The starting design is a 91-residue minibinder that lays two helices and their connecting loop against the polyhedral organelle shell protein PduT from the Terrabacteria group.

Target sequence, possibly a single domain: MIRSIGLIELNSIARGVETGDTMIKAADVQLLKAHSVCPGKYIILICGDVGAVEAAMDAGKEIGGAYVVDHLILPSIHPQLIDAIHGTNTVQEVNAIGVLEFFNIATSIVAADAAAKAAAVTLIEIRLGLSIGGKSFITLCGDVSSVQEAVEVGAAIGKERGMMVEKSVIPSPRKELFEKLL

Starting binder: SSKEERIARMKKEHKENVADYEELLEYAKGKIAELKRYLAAVRNDGDSSPVLIARAEQKLRNAKEWRSDVKDNFAFYNRQYREKMAEVRAQ

The predicted pose of the binder on its target:
Amino acid sequence: MIRSIGLIELNSIARGVETGDTMIKAADVQLLKAHSVCPGKYIILICGDVGAVEAAMDAGKEIGGAYVVDHLILPSIHPQLIDAIHGTNTVQEVNAIGVLEFFNIATSIVAADAAAKAAAVTLIEIRLGLSIGGKSFITLCGDVSSVQEAVEVGAAIGKERGMMVEKSVIPSPRKELFEKLL
Amino acid sequence: SSKEERIARMKKEHKENVADYEELLEYAKGKIAELKRYLAAVRNDGDSSPVLIARAEQKLRNAKEWRSDVKDNFAFYNRQYREKMAEVRAQ
């Protein structure tokens, strides 16, 4: 069972590759994601128990140095989070859809975890590091009241971190729309 | 000896790390099985559009890619362990 995750984002692909290697050598963590994101950044996502993730993150921040632009440790994550990040969650019924958009990657992970913990929603996807400056977004679904609550919790995190772009709640979405989001 | 103590610690850590990688690999395999069932259900539903089917197919590809990544990371970890153990034993 995946218990904790760590994320580090670097403003260098070459240093990022070295950072990822250093992190997995430094502690008992498993690599979930390690790839470039535009423009010219690199992300590393690891999992393990919280102590191991902390040790790996310390090593990663040290080797990453001035190239580290963001980092995050998230203990006791919601069970859906990893599948949402990998785009492997499934959805049976869609009564409402929520969308949360943020300026950076780390905020979407924190917000998605909090949103899924706050209300009975399914995280459809967390899209990390797309073409427009390393932005991210969450799509989620459930009944209208659950989606509204989840979106408000996620948006509050975005506002507190100064990274909120926009949110929306779409009750009874048309089939043509929600199929593209599943 | 200090060398023997270090080797014992490395072996213990290796056993724990192997168990964690195997658990992650089993999780990824289970997700693939789940998504195969999901894709079959989507294909058999008369209301499913080509778009919905394509999205289900992408989820399965994502899960397969993740399992491949876990396998590669596990193999890399074991190679690093063997190399480091050989170095310690040669000291």

The binder's first helix runs past the target's Met1, Gln30, Asp83, Thr88 and Thr90. Its second helix stretches from the target's C-terminal Glu179–Leu182, across His86–Asn89, to Ile24 and Lys25. All structures and binding effects here are computed, and none comes from experiment. Mutations always refer to the binder.

## Trial 1: L35T + W66Y

Leu35 rests on the target's Thr88, while Trp66 lies against target Ile82 and hydrogen-bonds to His86. Predicted affinity is essentially unchanged, and the start remains the running best. Thr35 only grazes the target, but Tyr66 keeps contact with target His86 and hydrogen-bonds to Arg3 and Gln30. A smaller aromatic ring seems acceptable here, although gains and losses could be cancelling.

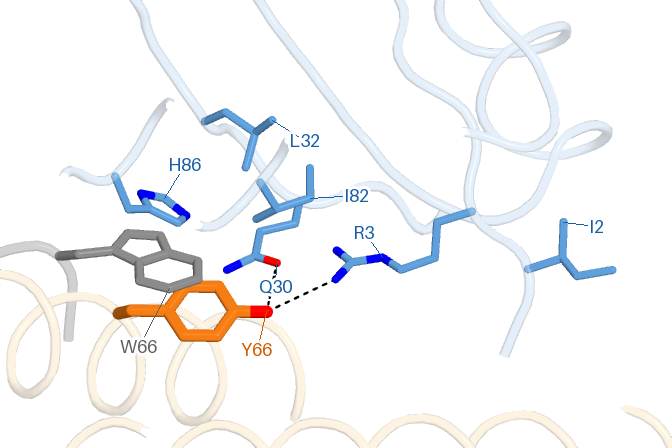
W66Y beside target Arg3, Gln30, Ile82 and His86, with the old side chain gray, the new one orange and the target's residues blue. Dashes in these pictures mark polar contacts in a single prediction; the text goes by what most predictions agree on, which may be fewer bonds.

## Trial 2: Y21R + E34Q

Tyr21 leans on the target's Gln30, and Glu34 just brushes target Thr90. Predicted affinity increases, so both mutations enter the running best. Arg21 forms a salt bridge with target Asp28 and hydrogen-bonds to Gln30 and the Val29 backbone. Nearby, binder Tyr77 engages target Ile24. Gln34 stays peripheral, so pairing a long cation with an acidic loop is the likelier explanation, though neither mutation is tested alone.

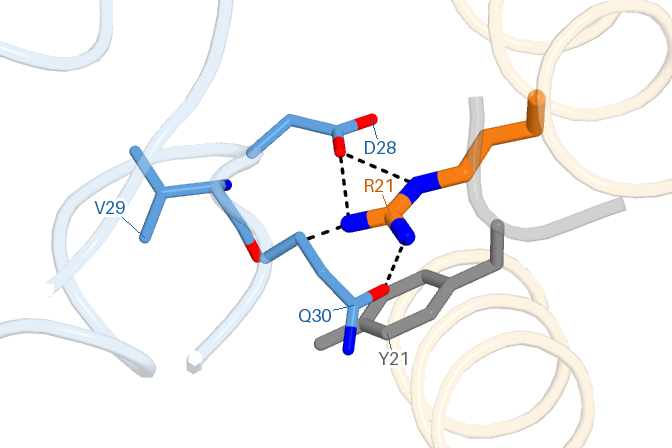
Y21R with target Asp28, Val29 and Gln30.

## Trial 3: V51H + K59F

Val51 sits against the target's Glu179 and Lys180, and Lys59 hydrogen-bonds to the backbone of target Asn89. The pair is predicted to diminish binding sharply and is dropped. His51 adds a bond to the target's Glu179 backbone. Phe59 lies on target Gly87 and Thr90 but cannot donate a side-chain hydrogen bond, which may be costly against an exposed loop backbone.

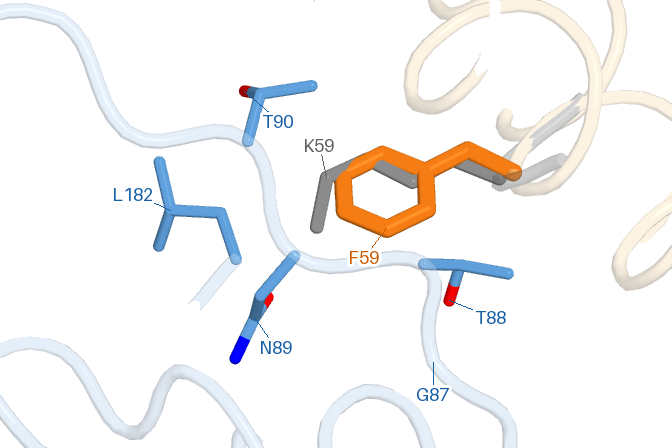
K59F with the target's Gly87 through Thr90 and Leu182.

## Trial 4: V70N + Y77S

Val70 is at the fringe of target Gln30. Tyr77 covers the target's Ile24, Ala27 and Asp28 and hydrogen-bonds to the backbone of Ile24, Ala27 and Val29. Predicted affinity decreases, and the running best stands. Asn70 bonds to target Gln30 and Ser77 to Asp28, but serine is probably too short to replace tyrosine's ring and its reach to the backbone.

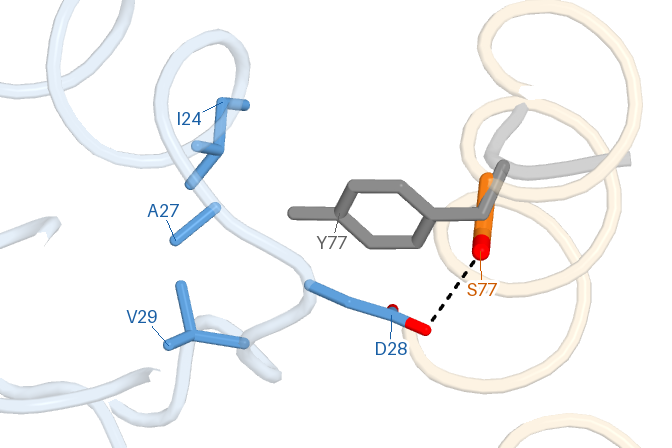
Y77S with target Ile24, Ala27, Asp28 and Val29.

## Trial 5: L24Y + K59F

Leu24 contacts the target's Ile2 and Gln30, and Lys59 holds the backbone of target Asn89. Predicted affinity decreases steeply, so neither mutation is kept. Tyr24 trades target Ile2 for Ile82, and Phe59 again gives up the backbone bond. As in trial 3, binder Arg55 also loses its bond to target Leu181. The repeated pattern points toward K59F without clearing its partners.

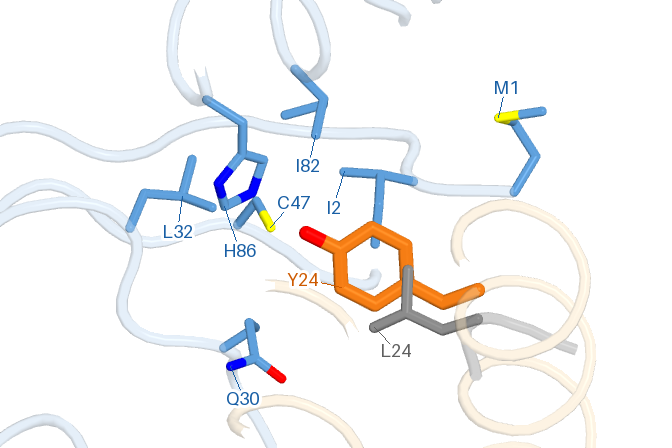
L24Y among target residues including Ile2, Gln30 and Ile82.

## Trial 6: V70E + Y77F

Val70 makes only marginal contact with target Gln30, while Tyr77 ties into the target backbone at Ile24, Ala27 and Val29. These mutations are predicted to diminish binding and are set aside. Glu70 settles against target Gln30, and Phe77 retains only Asp28. Phenylalanine is tyrosine without the hydroxyl, so that group seems to matter, though position 70 changes in both tests of Tyr77.

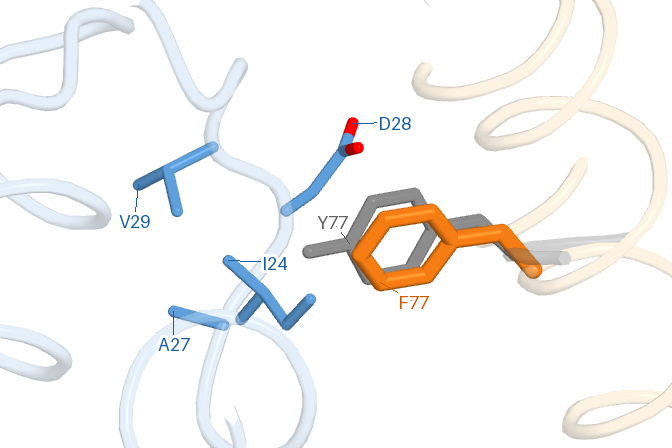
Y77F with target Ile24, Ala27, Asp28 and Val29.

## Trial 7: S48G + W66F

Ser48, in the binder's loop, has no lasting target contact, whereas Trp66 rests on target Ile82 and His86. Predicted affinity holds about level, leaving the running best as it is. Gly48 also stays clear of the target, and Phe66 lies against target Gln30, Leu32 and His86. With trial 1, this suggests that a six-membered aromatic ring can stand in for tryptophan.

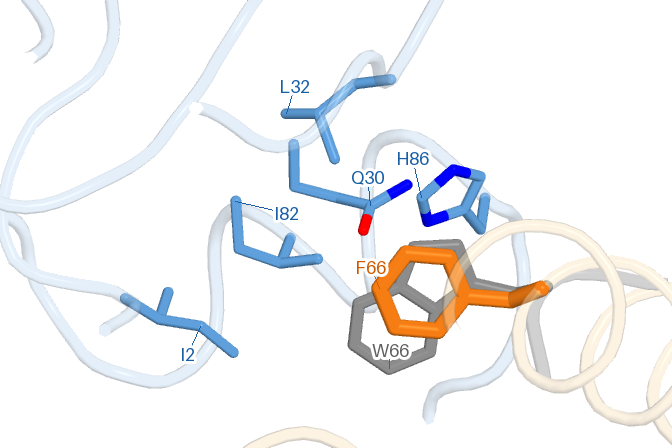
W66F with target Gln30, Leu32, Ile82 and His86.

## Trial 8: E23F + N73Y

Glu23 lies against the target's Met1, and Asn73 against its Gln30. A large decrease in predicted affinity follows, and the pair is discarded. Phe23 still touches target Met1, while Tyr73 spreads over Asp28 through Gln30 and hydrogen-bonds to Asp28. Binder Arg21 loses its bonds to target Val29 and Gln30, so the bulky ring may be intruding on the arginine's site.

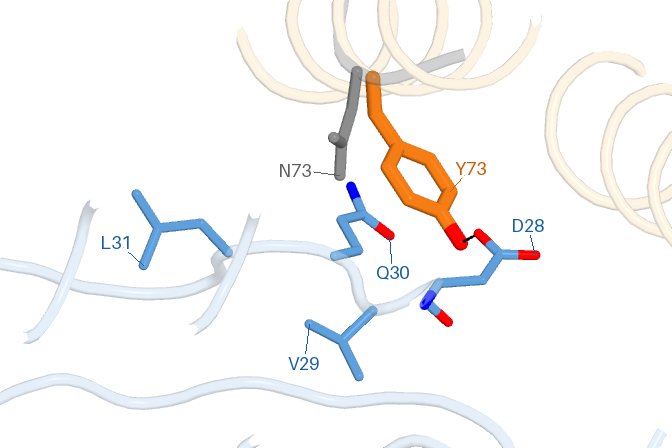
N73Y with target Asp28, Val29, Gln30 and Leu31.

## Trial 9: W66L + V70H

Trp66 spans target Ile82 and His86, and Val70, a helical turn away, skims target Gln30. The combination is predicted to diminish binding greatly and is not carried forward. Leu66 reaches only target His86, and His70 presses on Gln30. Leucine may cover less of this patch than the aromatic rings do, but histidine could share the blame.

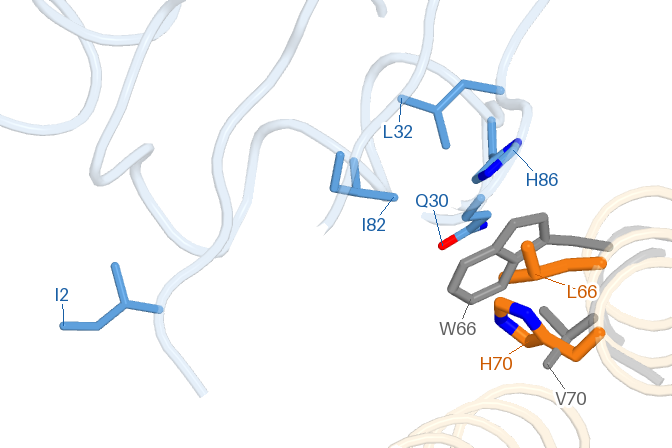
W66L and V70H with target Gln30, Leu32, Ile82 and His86.

## Trial 10: A28L + N73Q

Binder Ala28 makes no steady contact with the target, and Asn73 rests on target Gln30. The mutations are predicted to boost binding, and both join the running best. Leu28 remains off the interface, and Gln73 only skirts target Val29 through Leu31. Elsewhere, binder Lys31 gains a bond to the target's Thr88 backbone and Gln34 to Thr90, while Arg21 releases Gln30. The mutated residues' own contacts do not explain the gain. Both favor helices, so an indirect effect on the binder's shape is possible.

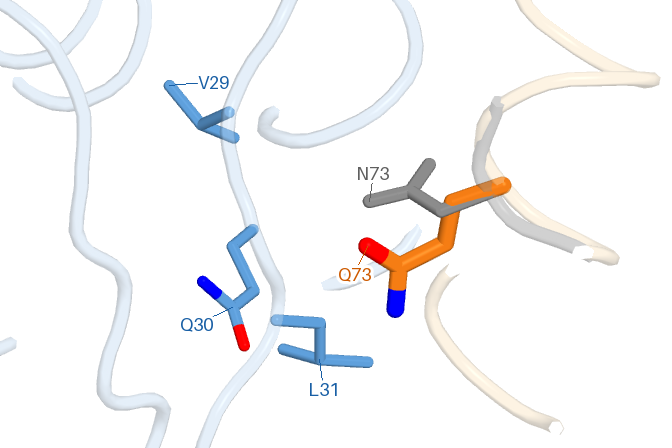
N73Q with target Val29, Gln30 and Leu31.

## Trial 11: V51W + W66H

Val51 touches target Lys180, and Trp66 now covers the target's Gln30, Ile82, Asp83 and His86. Predicted affinity decreases, so the running best is retained. Trp51 adds contact with target Glu179, while binder Arg55 slips off Lys180. His66 preserves a hydrogen bond to target Gln30 but leaves Ile82 and Asp83. The smaller, more polar ring may suit this patch less well, or the bulk at 51 may disturb Arg55.

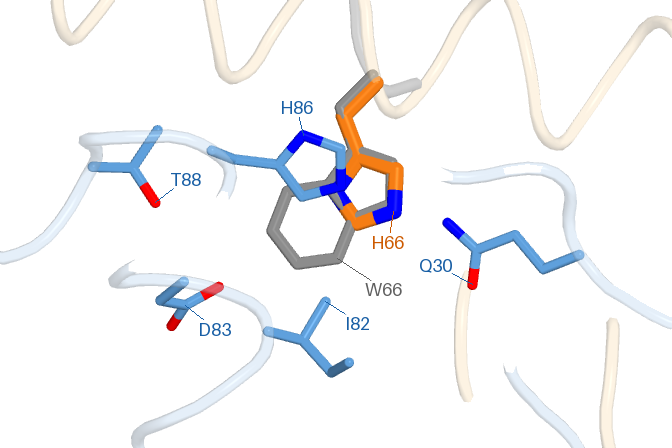
W66H with target Gln30, Ile82, Asp83 and His86.

## Trial 12: N17S + F76V

Asn17 lies against the target's Asp28, and Phe76 against its Lys25. There is little change in predicted affinity, and the pair is not adopted. Ser17 hydrogen-bonds to target Asp28, Val76 loses steady contact, and binder Tyr77 gives up its bonds to target Ile24 and Ala27. These contacts may be individually dispensable, or offset by new ones such as binder Gln73's bond to the target's Leu31 backbone.

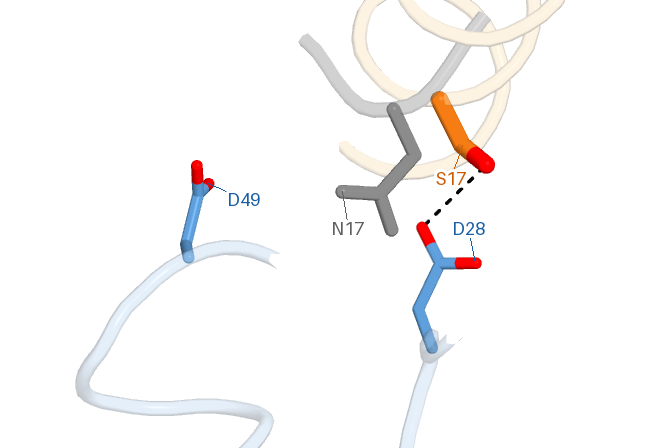
N17S with target Asp28 and Asp49.

## Trial 13: K59L + N62K

Lys59 and Asn62 hydrogen-bond to the target backbone at Asn89 and His86, respectively. Replacing them is predicted to diminish binding severely, and the running best stays. Leu59 lies along target Thr88 through Thr90 and Lys62 touches Gly87, but neither keeps its bond. As with Phe59, nonpolar contact seems a poor substitute for hydrogen bonding to this loop.

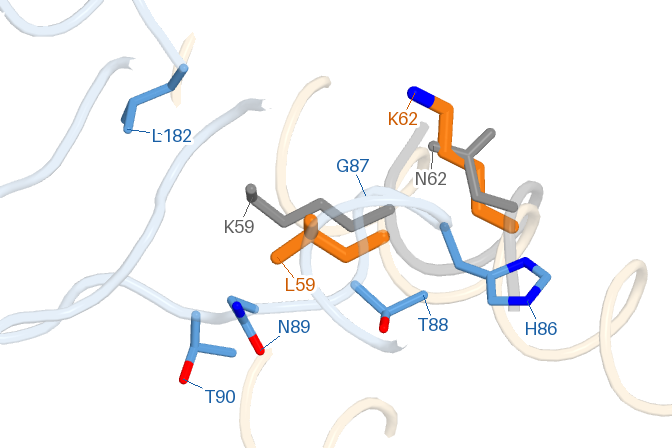
K59L and N62K with the target's His86 through Thr90 and Leu182.

## Trial 14: Y27W + A63F

Tyr27 sits against the target's Asp83 and hydrogen-bonds to it, while Ala63 is just within reach of target Thr88. Predicted affinity decreases drastically, and the mutations are rejected. The complex cannot be modelled reliably, so there are no new contacts to interpret. Losing the hydroxyl or crowding the interface with larger rings are both plausible causes.

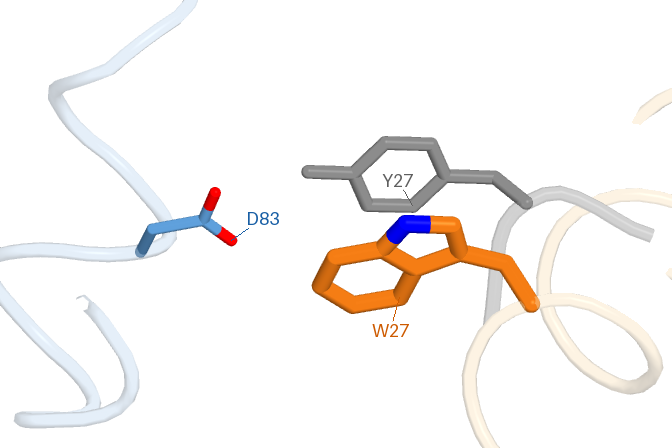
Y27W with target Asp83.

## Trial 15: L24K + R55E

Leu24 now only brushes the target's Arg3 and Gln30. Arg55 lies along target Lys180 through Leu182, hydrogen-bonding to the backbone of Lys180 and Leu182. Predicted affinity decreases markedly, and neither mutation is kept. Lys24 remains marginal, while Glu55 touches only target Leu182. Glutamate cannot donate hydrogen bonds to carbonyls and may be repelled by the chain's terminal carboxylate, making R55E the likelier cause.

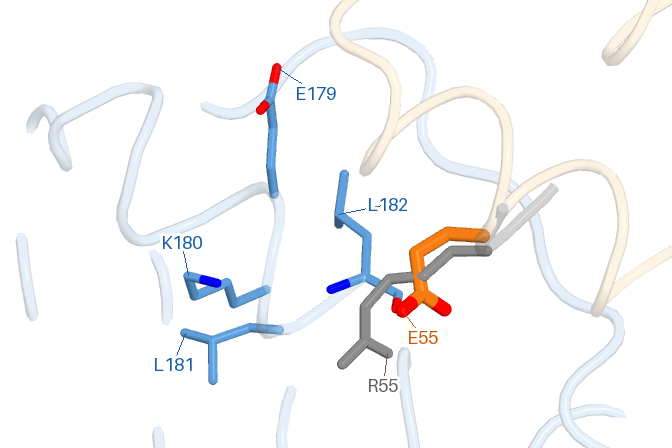
R55E with target Glu179, Lys180, Leu181 and Leu182.

## What the target favors

The overall best is the trial 10 design, carrying Y21R + A28L + E34Q + N73Q. Its interface is modelled with confidence, and its predicted affinity is far above that of the start.

Final binder: SSKEERIARMKKEHKENVADREELLEYLKGKIAQLKRYLAAVRNDGDSSPVLIARAEQKLRNAKEWRSDVKDQFAFYNRQYREKMAEVRAQ

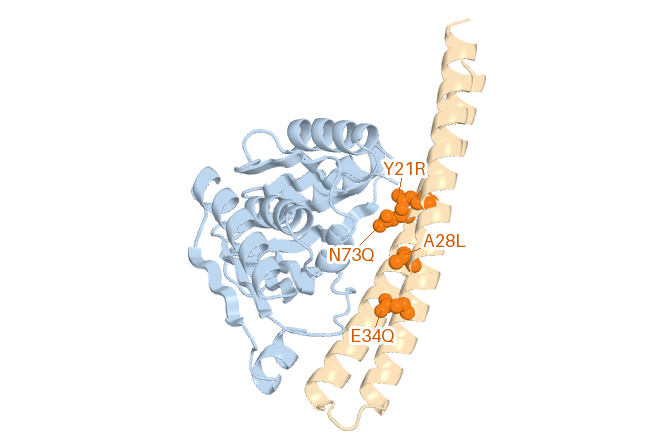
The whole final complex, with the target pale blue, the binder pale orange and the side chains that differ from the start as orange spheres.

Because mutations come in pairs, each preference is an inference. The predictions chiefly favor hydrogen-bond donors facing the target's exposed backbone: binder Arg55 at the C-terminus, Lys59 and Asn62 along His86–Asn89, and Tyr77 at Ile24–Val29. They also favor partners for the target's acids, with binder Arg21 at Asp28 and binder Tyr27 and Lys31 at Asp83.

Binder position 66 appears to need a sizeable aromatic ring beside target His86, whether tryptophan, tyrosine or phenylalanine. Leu28, Gln34 and Gln73 accompany the predicted gains for less certain reasons, and positions 17, 35, 48 and 76 tolerate the smaller residues tried.

The predictions disfavor nonpolar residues at binder position 59, an acid at 55, removal of the Tyr77 hydroxyl, and added bulk at 27 and 63 together. Rings at 51 and 73 and polar replacements for Val70 also appear only in designs predicted to bind more weakly. Extra contact tends not to help when it comes at the expense of existing backbone hydrogen bonds.